# Fitting a helical minibinder to a RelE/ParE family toxin

A tryptophan sits on a strand near the start of the target, a type II toxin-antitoxin system RelE/ParE family toxin from Bacteroidota. Beside it, helices present a patch of leucine, methionine and valine side chains bordered by charged residues. The binder is a 94-residue helical minibinder.

Target sequence: MVEIRWLKEALDDMKDIHGYIARDSKSYARRQVVQLTDKVQILKTRILIGKIVEEVSREDIREIVHGHYRIIYRIVNDKRVDVLFVHHGARDIHRRLKDV

Starting binder sequence: NNELLLFIIEFLIDEIKEKKKRRRKKGKKGGDEIVDKILKYLQERKKKLEKGRGKPTDGEKKEFRRLQREYAQQGDPDDETIEELLKAYMKLLD

The two are predicted to dock like this:
């Protein structure tokens, strides 16, 4: 099975998402964190399931969408993916993509 | 990732504590034994993760799977969020 490594920025994003939503609903915030985490687990067996991030057009930089969130990951090799960040689709992503 | 596991475990602990509070508010006392066992297990795992000892043994994984199955057998329809968190935690252990 493929190893999934969550980079620090992606974990910080998950904490920010939880904190933002929890202002209105702690239950919904917890559910979103679970669903995002669960969505990523698909990559253990299907690393090509995400579509190429059009803003960078690299075959190794892909995304999975869940609700308003774009989960951006890099295919490091056939045994490892890195989750780079989890981005809210209403925000400008280009600054974050400059470093990939 | 010990940090992601810690993040998920804290959500599980909080949700389980809220379940106990809601059940006490409704006067329900049944089923607290399995909830307390899960809570104790998760609190011990949290301590190990905070010390950098994040990998459970095969025996600890088996015990958690047994607790998850016993929890699911209670059939409480209000526990959907807890069941999702338990499943997410199990997936991260693999």
């Amino acid at each position: 099975m493929v190893e999934i490594r969550w980079l620090k920025e992606a974990l910080d994003d998950m904490k920010d998402i939880h904190g933002y939503i929890a202002r209105d609903s702690k239950s919904y915030a917890r559910r979103q964190v679970v669903q995002l985490t669960d969505k990523v687990q698909i990559l253990k067996t299907r690393i090509l399931i995400g579509k190429i991030v059009e803003e960078v057009s690299r075959e190794d930089i892909r995304e999975i969408v869940h609700g308003h969130y774009r989960i951006i990951y890099r295919i490091v090799n056939d045994k490892r993916v890195d989750v780079l960040f989890v981005h809210h689709g209403a925000r400008d992503i280009h600054r974050r993509l400059k470093d990939v | 990732n010990n940090e992601l596991l810690l993040f998920i475990i804290e959500f599980l602990i909080d949700e389980i504590k809220e379940k106990k509070k809601r059940r006490r508010k409704k006067g329900k006392k049944g089923g607290d034994e399995i909830v307390d066992k899960i809570l104790k297990y998760l609190q011990e795992r949290k301590k190990k993760l905070e010390k950098g000892r994040g990998k459970p043994t095969d025996g600890e994984k088996k015990e958690f799977r047994r607790l998850q199955r016993e929890y699911a057998q209670q059939g409480d329809p209000d526990d959907e969020t807890i069941e999702e968190l338990l499943k997410a935690y199990m997936k991260l252990l693999d």

At the outset, Leu4, Phe7 and Phe11 on binder helix 1 lie against this surface, while Glu15 pairs with target Arg30. Helix 4 sets Leu85 on target Val34 and pairs Lys91 with target Asp38. Each round applies one or more swaps to the parent, the best design so far, and is judged against it. All structures here are models, and the effects on binding are computed estimates untested by experiment.

## Round 1: F11L/E15H/Q74A

On binder helix 1, Phe11 rests against target His18, Arg30 and Val33, and Glu15 forms its salt bridge with Arg30. Gln74, on helix 3, has no lasting contact.

Together the swaps are predicted to stabilize the complex greatly, and all are kept. Binder Leu11 retains the phenylalanine's partners, while His15 lies against target Arg30 and hydrogen-bonds to it. Binder Glu3, Phe7 and Ala88 also gain contacts. The smaller leucine may let the helices settle closer, though no swap can be credited alone.

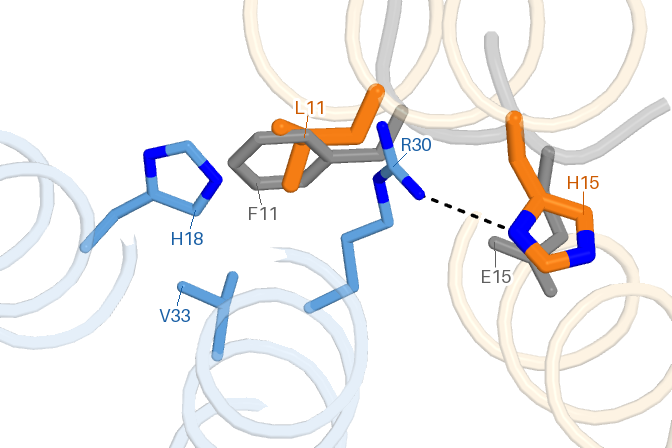
F11L/E15H beside target His18, Arg30 and Val33, with old side chains gray, new ones orange and target residues blue. Each close-up shows one of several predicted models, with close polar atoms joined by dashes; the discussion ignores those that don't recur across predictions.

## Round 2: L4Y

Leu4, early in binder helix 1, touches target Trp6 and Leu11.

Predicted binding is improved, and Tyr4 joins the parent. It keeps both contacts, extends to target Met14 and Thr37, and hydrogen-bonds to the threonine. The longer aromatic side chain probably covers more of the hydrophobic patch while finding a partner for its hydroxyl.

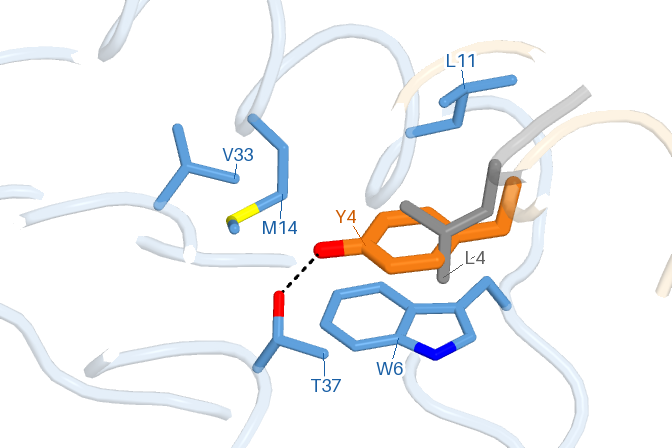
L4Y among target Trp6, Leu11, Met14, Val33 and Thr37.

## Round 3: D94N

The binder's terminal residue, Asp94, only grazes target Met1 and Lys44.

With predicted binding essentially unchanged, the parent stands. Asn94 is just as loosely engaged, suggesting that this side chain's charge matters little.

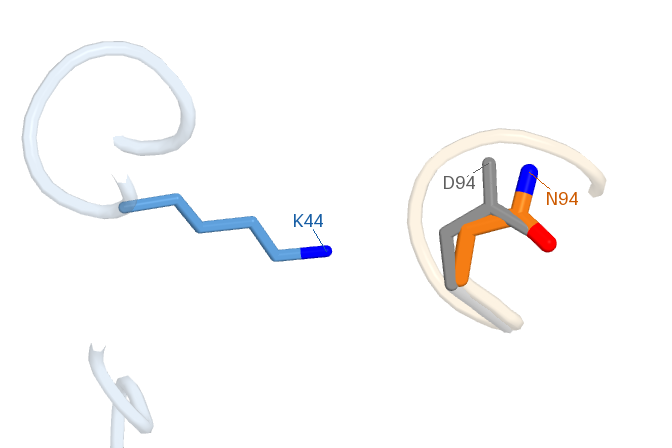
D94N near target Lys44.

## Round 4: E3R/F7P/K91R

On binder helix 1, Glu3 brushes target Leu11, and Phe7 nestles among target Leu11, Met14, Lys15 and Val33. Lys91, on helix 4, pairs with target Asp38 and makes backbone hydrogen bonds with Gln41 and Lys44.

The combination is predicted to destabilize the complex severely and is discarded. The binder shifts position: Pro7 meets target Trp6, Leu11 and Met14, and binder Tyr4 loses the latter two. Arg3 skims the target strand, and Arg91 keeps only the salt bridge. Proline, which lacks both an aromatic face and a backbone NH for helical hydrogen bonding, is a plausible but unproven cause.

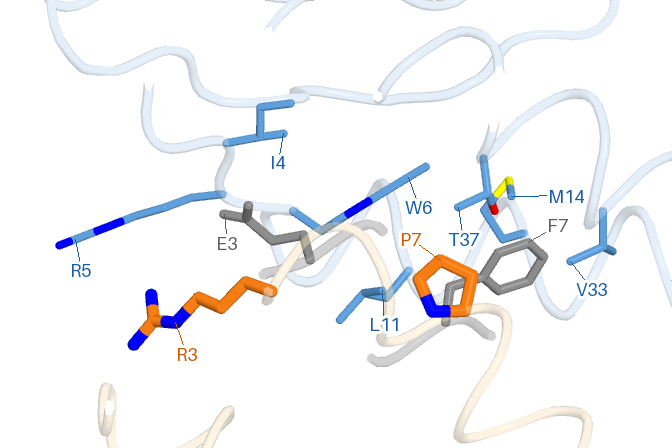
F7P/E3R, with the old binder overlaid on the new pose, near target Trp6, Leu11, Met14 and Val33.

## Round 5: L86M

Leu86 lies on binder helix 4 without any sustained target contact.

Methionine here is predicted to stabilize the complex and is carried forward. It makes no steady contact either, and binder Thr81 loses touch with target Arg31. The contacts do not explain the gain.

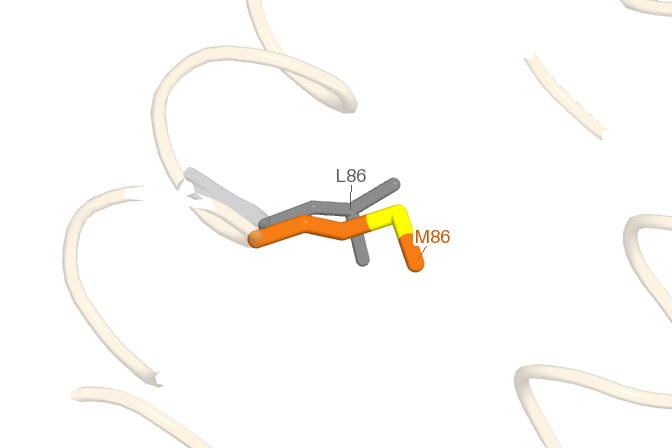
L86M, with no target residue near enough to draw.

## Round 6: D14G/A88K/L92F

Asp14 on binder helix 1 just reaches target Arg30. On helix 4, Ala88 sits against target Val34, and Leu92 against target Thr37.

Predicted binding is sharply reduced, so the parent stays. Lys88 pairs with target Asp38 and Phe92 adds contact with target Gln41, but binder Lys91 loses its bridge to Asp38, as does binder Glu18 to target Lys26. The new lysine may simply displace an existing partner, while Gly14, now out of contact, may loosen its helix.

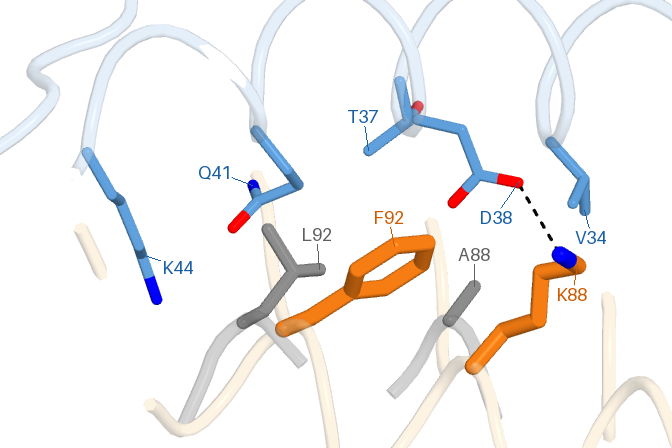
A88K/L92F facing target Val34, Thr37, Asp38, Gln41 and Lys44.

## Round 7: E3M/A88G/L92R

Binder Glu3 lightly touches target Leu11, while Ala88 and Leu92 cover target Val34 and Thr37, respectively.

This set is predicted to destabilize the complex strongly and is dropped. Met3 settles on target Leu11, and Arg92 bonds with target Thr37 and Asp38. Gly88, however, loses contact, and binder Tyr4 gives up target Met14 and its hydrogen bond to Thr37. The new interactions apparently cannot repay the disturbed packing.

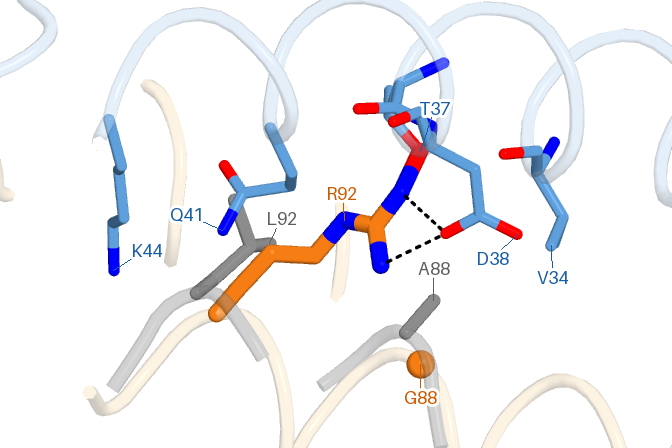
A88G/L92R opposite target Val34, Thr37, Asp38, Gln41 and Lys44.

## Round 8: H15Y

His15 on binder helix 1 lies against target Arg30 and hydrogen-bonds to it.

Tyrosine leaves predicted binding about unchanged and is not adopted. It still leans on the arginine without the hydrogen bond, while binder Glu84 loses its bridge to target Arg31 and Ala88 leaves target Val34. Either ring seems an adequate neighbor for the arginine.

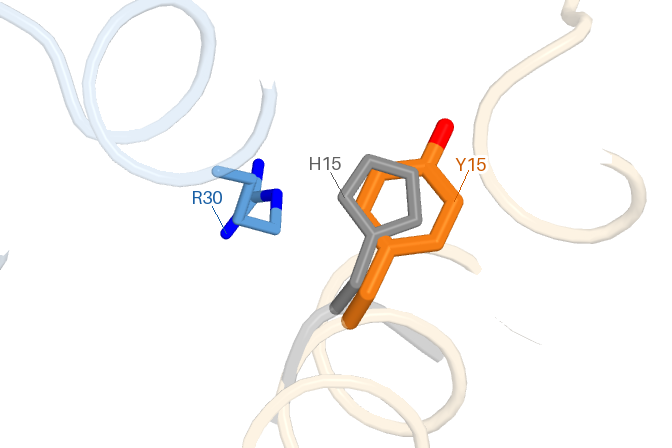
H15Y beside target Arg30.

## Round 9: E80Y

Glu80 on binder helix 4 makes only glancing contact with target Arg31.

Predicted binding is effectively unchanged, and glutamate remains. Tyr80 finds no steady partner, and binder Ala88 slips off target Val34. The position is probably too peripheral to make use of a ring.

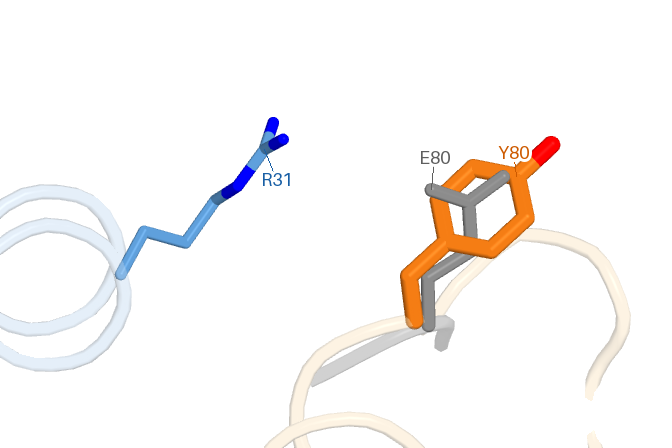
E80Y near target Arg31.

## Round 10: D14E/T81V/I82V

Binder Asp14 brushes target Arg30 from helix 1, and Thr81 rests on the same arginine from helix 4. Neighboring Ile82 has no regular target contact.

The trio is predicted to stabilize the complex and enters the parent. Glu14 forms a salt bridge with target Arg30, Val81 touches both that residue and target Arg31, and Val82 stays out of contact. Glutamate's extra methylene plausibly supplies the reach, and valine may suit the arginines' aliphatic stems, but their contributions are not separated.

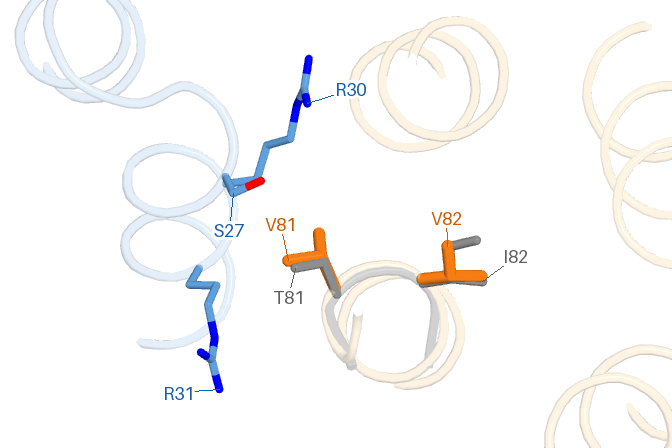
T81V/I82V near target Ser27, Arg30 and Arg31.

## Round 11: N1S

At the binder's amino terminus, Asn1 hydrogen-bonds to the backbone of target Trp6.

The swap leaves predicted binding practically unchanged, so Asn1 stays. Ser1 merely grazes target Ile4 and Trp6. A hydrogen bond from a chain end may be worth little when water can replace it.

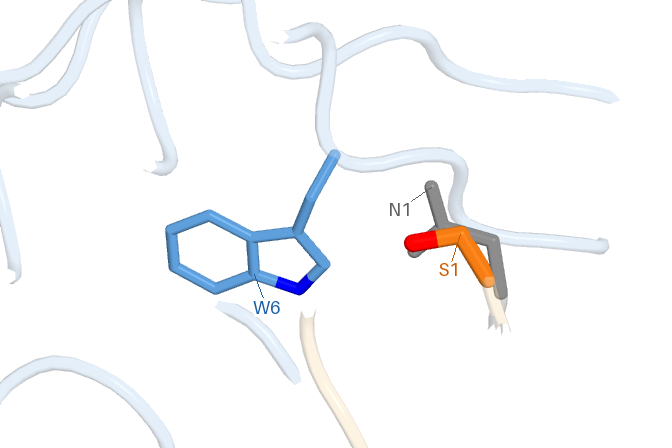
N1S next to target Trp6.

## Round 12: E33A/I38L/L93I

Glu33 and Ile38 belong to binder helix 2, and Leu93 to helix 4. None steadily engages the target.

Predicted binding is about unchanged, and the swaps are set aside. The replacements also stay off the interface, which probably explains why they are tolerated.

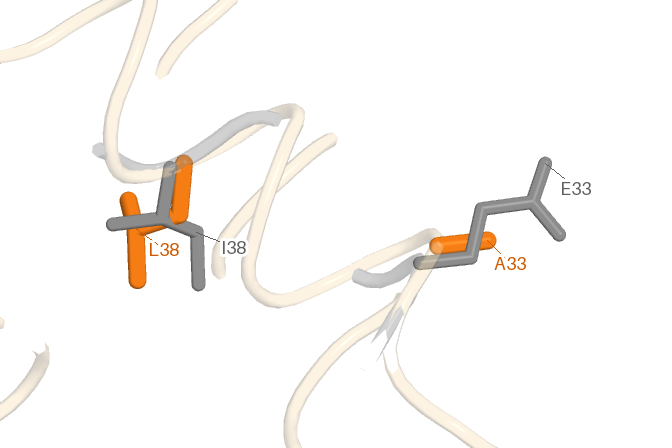
E33A/I38L, with no target residue close enough to show.

## Round 13: E18L

Glu18 on binder helix 1 forms salt bridges with target Lys26 and Arg30.

This single swap is predicted to destabilize the complex greatly and is rejected. Leu18 makes only faint contact with the lysine. The likely cost is the lost carboxylate, since a hydrocarbon side chain cannot balance these positive charges.

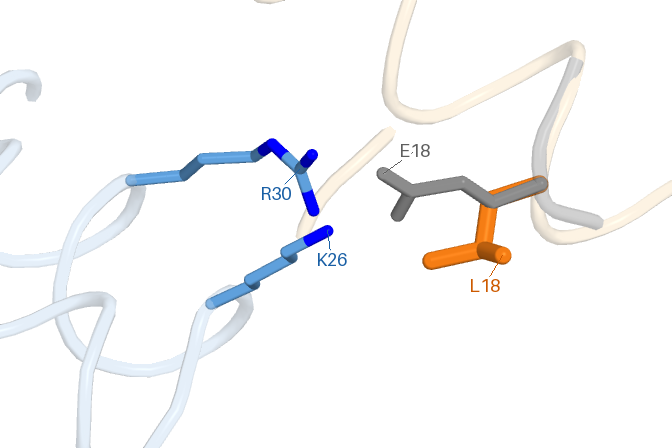
E18L facing target Lys26 and Arg30.

## Round 14: E3L/H15F/L85F

Binder Glu3 skims target Leu11, and His15 both touches and hydrogen-bonds to target Arg30. Leu85, on helix 4, spans target Arg30 and Val34.

Predicted binding is reduced, and the parent is retained. Each replacement keeps the same neighbors, but Phe15 lacks the hydrogen bond. Binder Glu14 loses its bridge to target Arg30, Val81 loses contact with that arginine, and Glu80 no longer pairs with target Arg31. Added bulk may unsettle the arginines, though the blame cannot be assigned to one swap.

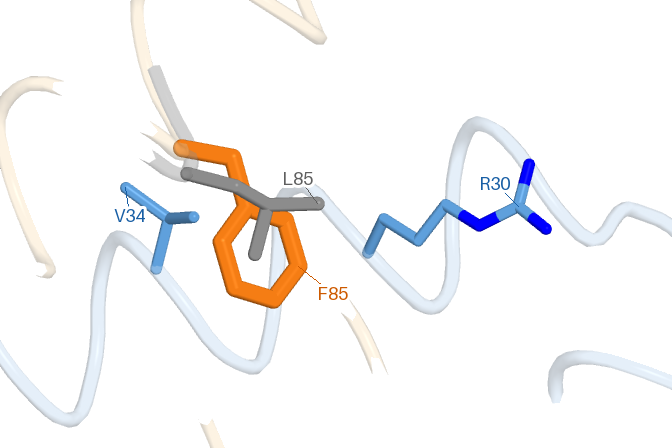
L85F against target Arg30 and Val34.

## Round 15: Y4H

Binder Tyr4 contacts target Trp6, Leu11, Met14 and Thr37, with a hydrogen bond to the threonine.

With histidine, predicted binding is greatly reduced, so tyrosine stays. His4 preserves the hydrogen bond but misses target Met14, and binder Phe7 loses target Leu11. Binder Glu3 gains contacts, including a bridge to target Lys15, yet approaches the like-charged target Asp12. Leucine and histidine both miss the methionine and both trail tyrosine, suggesting that hydrophobic reach matters beyond the hydrogen bond.

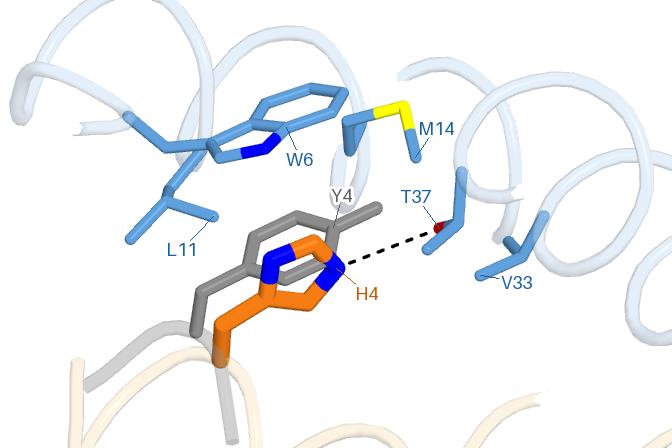
Y4H among target Trp6, Leu11, Met14, Val33 and Thr37.

## Round 16: V81H/K91Q/L92S

Along binder helix 4, Val81 touches target Arg30 and Arg31, and Leu92 covers target Thr37. Binder Lys91 bridges to target Asp38 and makes backbone hydrogen bonds with Gln41 and Lys44.

These swaps are predicted to destabilize the complex markedly, and none is kept. His81 touches and hydrogen-bonds to target Arg31, which loses binder Glu80. Gln91 retains only the bond to target Lys44, and Ser92 leaves target Thr37. Losing charge pairing and nonpolar contact together probably loosens this helix's hold.

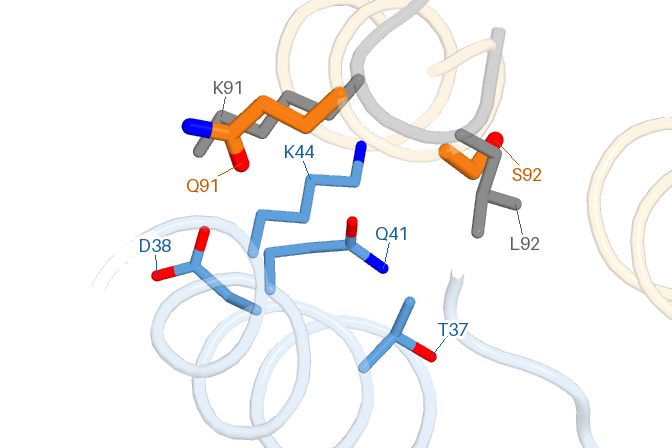
K91Q/L92S near target Thr37, Asp38, Gln41 and Lys44.

## Round 17: Y89L

Tyr89 on binder helix 4 has no persistent contact with the target.

Predicted binding is essentially unchanged, and the parent carries on. Leu89 is likewise unengaged, although binder Lys91 gains packing against target Gln41. The ring appears dispensable for recognition.

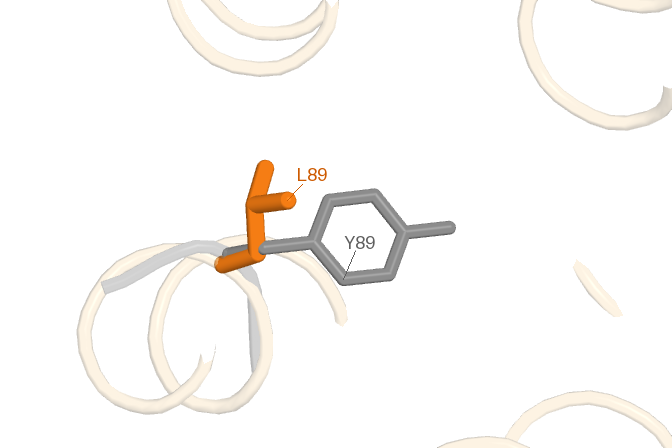
Y89L, with no target residue within drawing range.

## Round 18: E14F

Glu14 on binder helix 1 pairs with target Arg30.

Phenylalanine is predicted to destabilize the complex strongly and is not retained. It lies against target Lys26 instead, while binder Glu80 loses its bridge to target Arg31 and Ala88 leaves target Val34. Nonpolar contact seems a poor substitute for charge pairing on this basic surface.

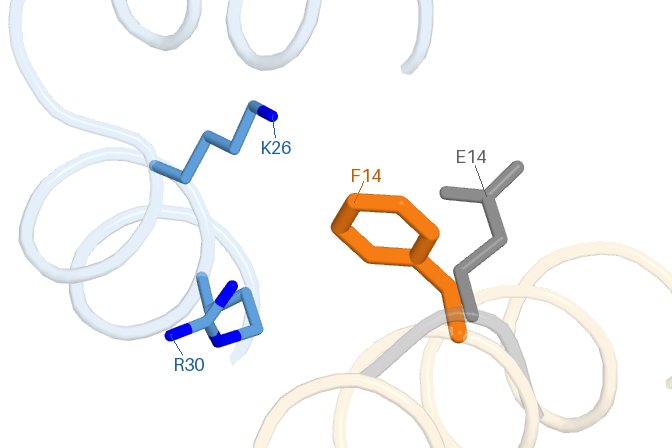
E14F beside target Lys26 and Arg30.

## Round 19: E80I

In the current parent, Glu80 on helix 4 forms a salt bridge with target Arg31.

Isoleucine leaves predicted binding about unchanged, and the parent holds. Ile80 rests against the same arginine. Either this packing offsets the lost bridge or, as the earlier tyrosine suggests, the position contributes little.

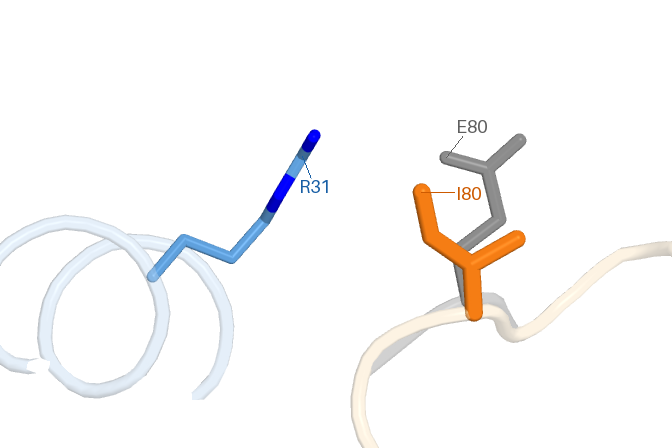
E80I next to target Arg31.

## The resulting design

The best design is the one made in round 10. It carries L4Y/F11L/D14E/E15H/Q74A/T81V/I82V/L86M, its interface is modeled with confidence, and its predicted binding is greatly improved over the start.

Final binder sequence: NNEYLLFIIELLIEHIKEKKKRRRKKGKKGGDEIVDKILKYLQERKKKLEKGRGKPTDGEKKEFRRLQREYAQAGDPDDEVVEELMKAYMKLLD

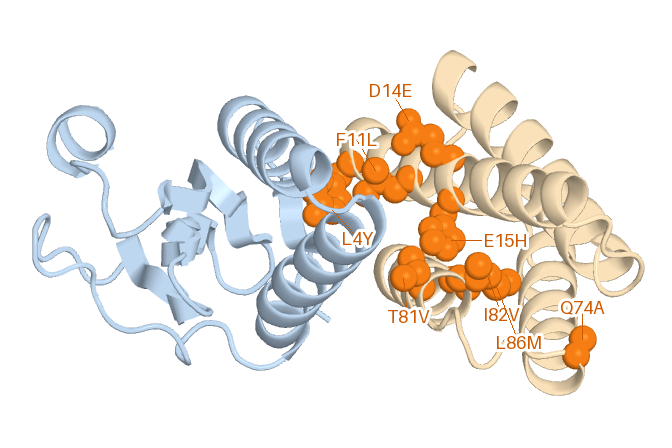
The whole final complex, with the target pale blue, the binder pale orange and side chains that differ from the start as orange spheres.

## What this target wants from a binder

The predictions favor a helix 1 that runs from hydrophobic to acidic. Tyrosine at binder position 4 spans target Trp6, Leu11, Met14 and Thr37, with phenylalanine at 7 and leucine at 11 continuing the nonpolar face over target Val33. Glutamates at 14 and 18 meet the basic patch of target Lys26 and Arg30, and histidine or tyrosine serves at 15.

On helix 4, the favored design places compact nonpolar residues at 81, 85, 88 and 92 along the target helix from Arg30 to Thr37, with lysine at 91 for target Asp38. These preferences are less certain because they come from combined swaps. Methionine at 86 is favored for reasons the contacts do not reveal, while binder positions 1, 80, 89 and 94 tolerate the replacements tried.

The predictions argue most clearly against histidine at binder position 4 and hydrophobic replacements for the glutamates at 14 and 18. More tentatively, they discourage proline or glycine in the contacting helices, and new salt bridges gained at the expense of existing contacts.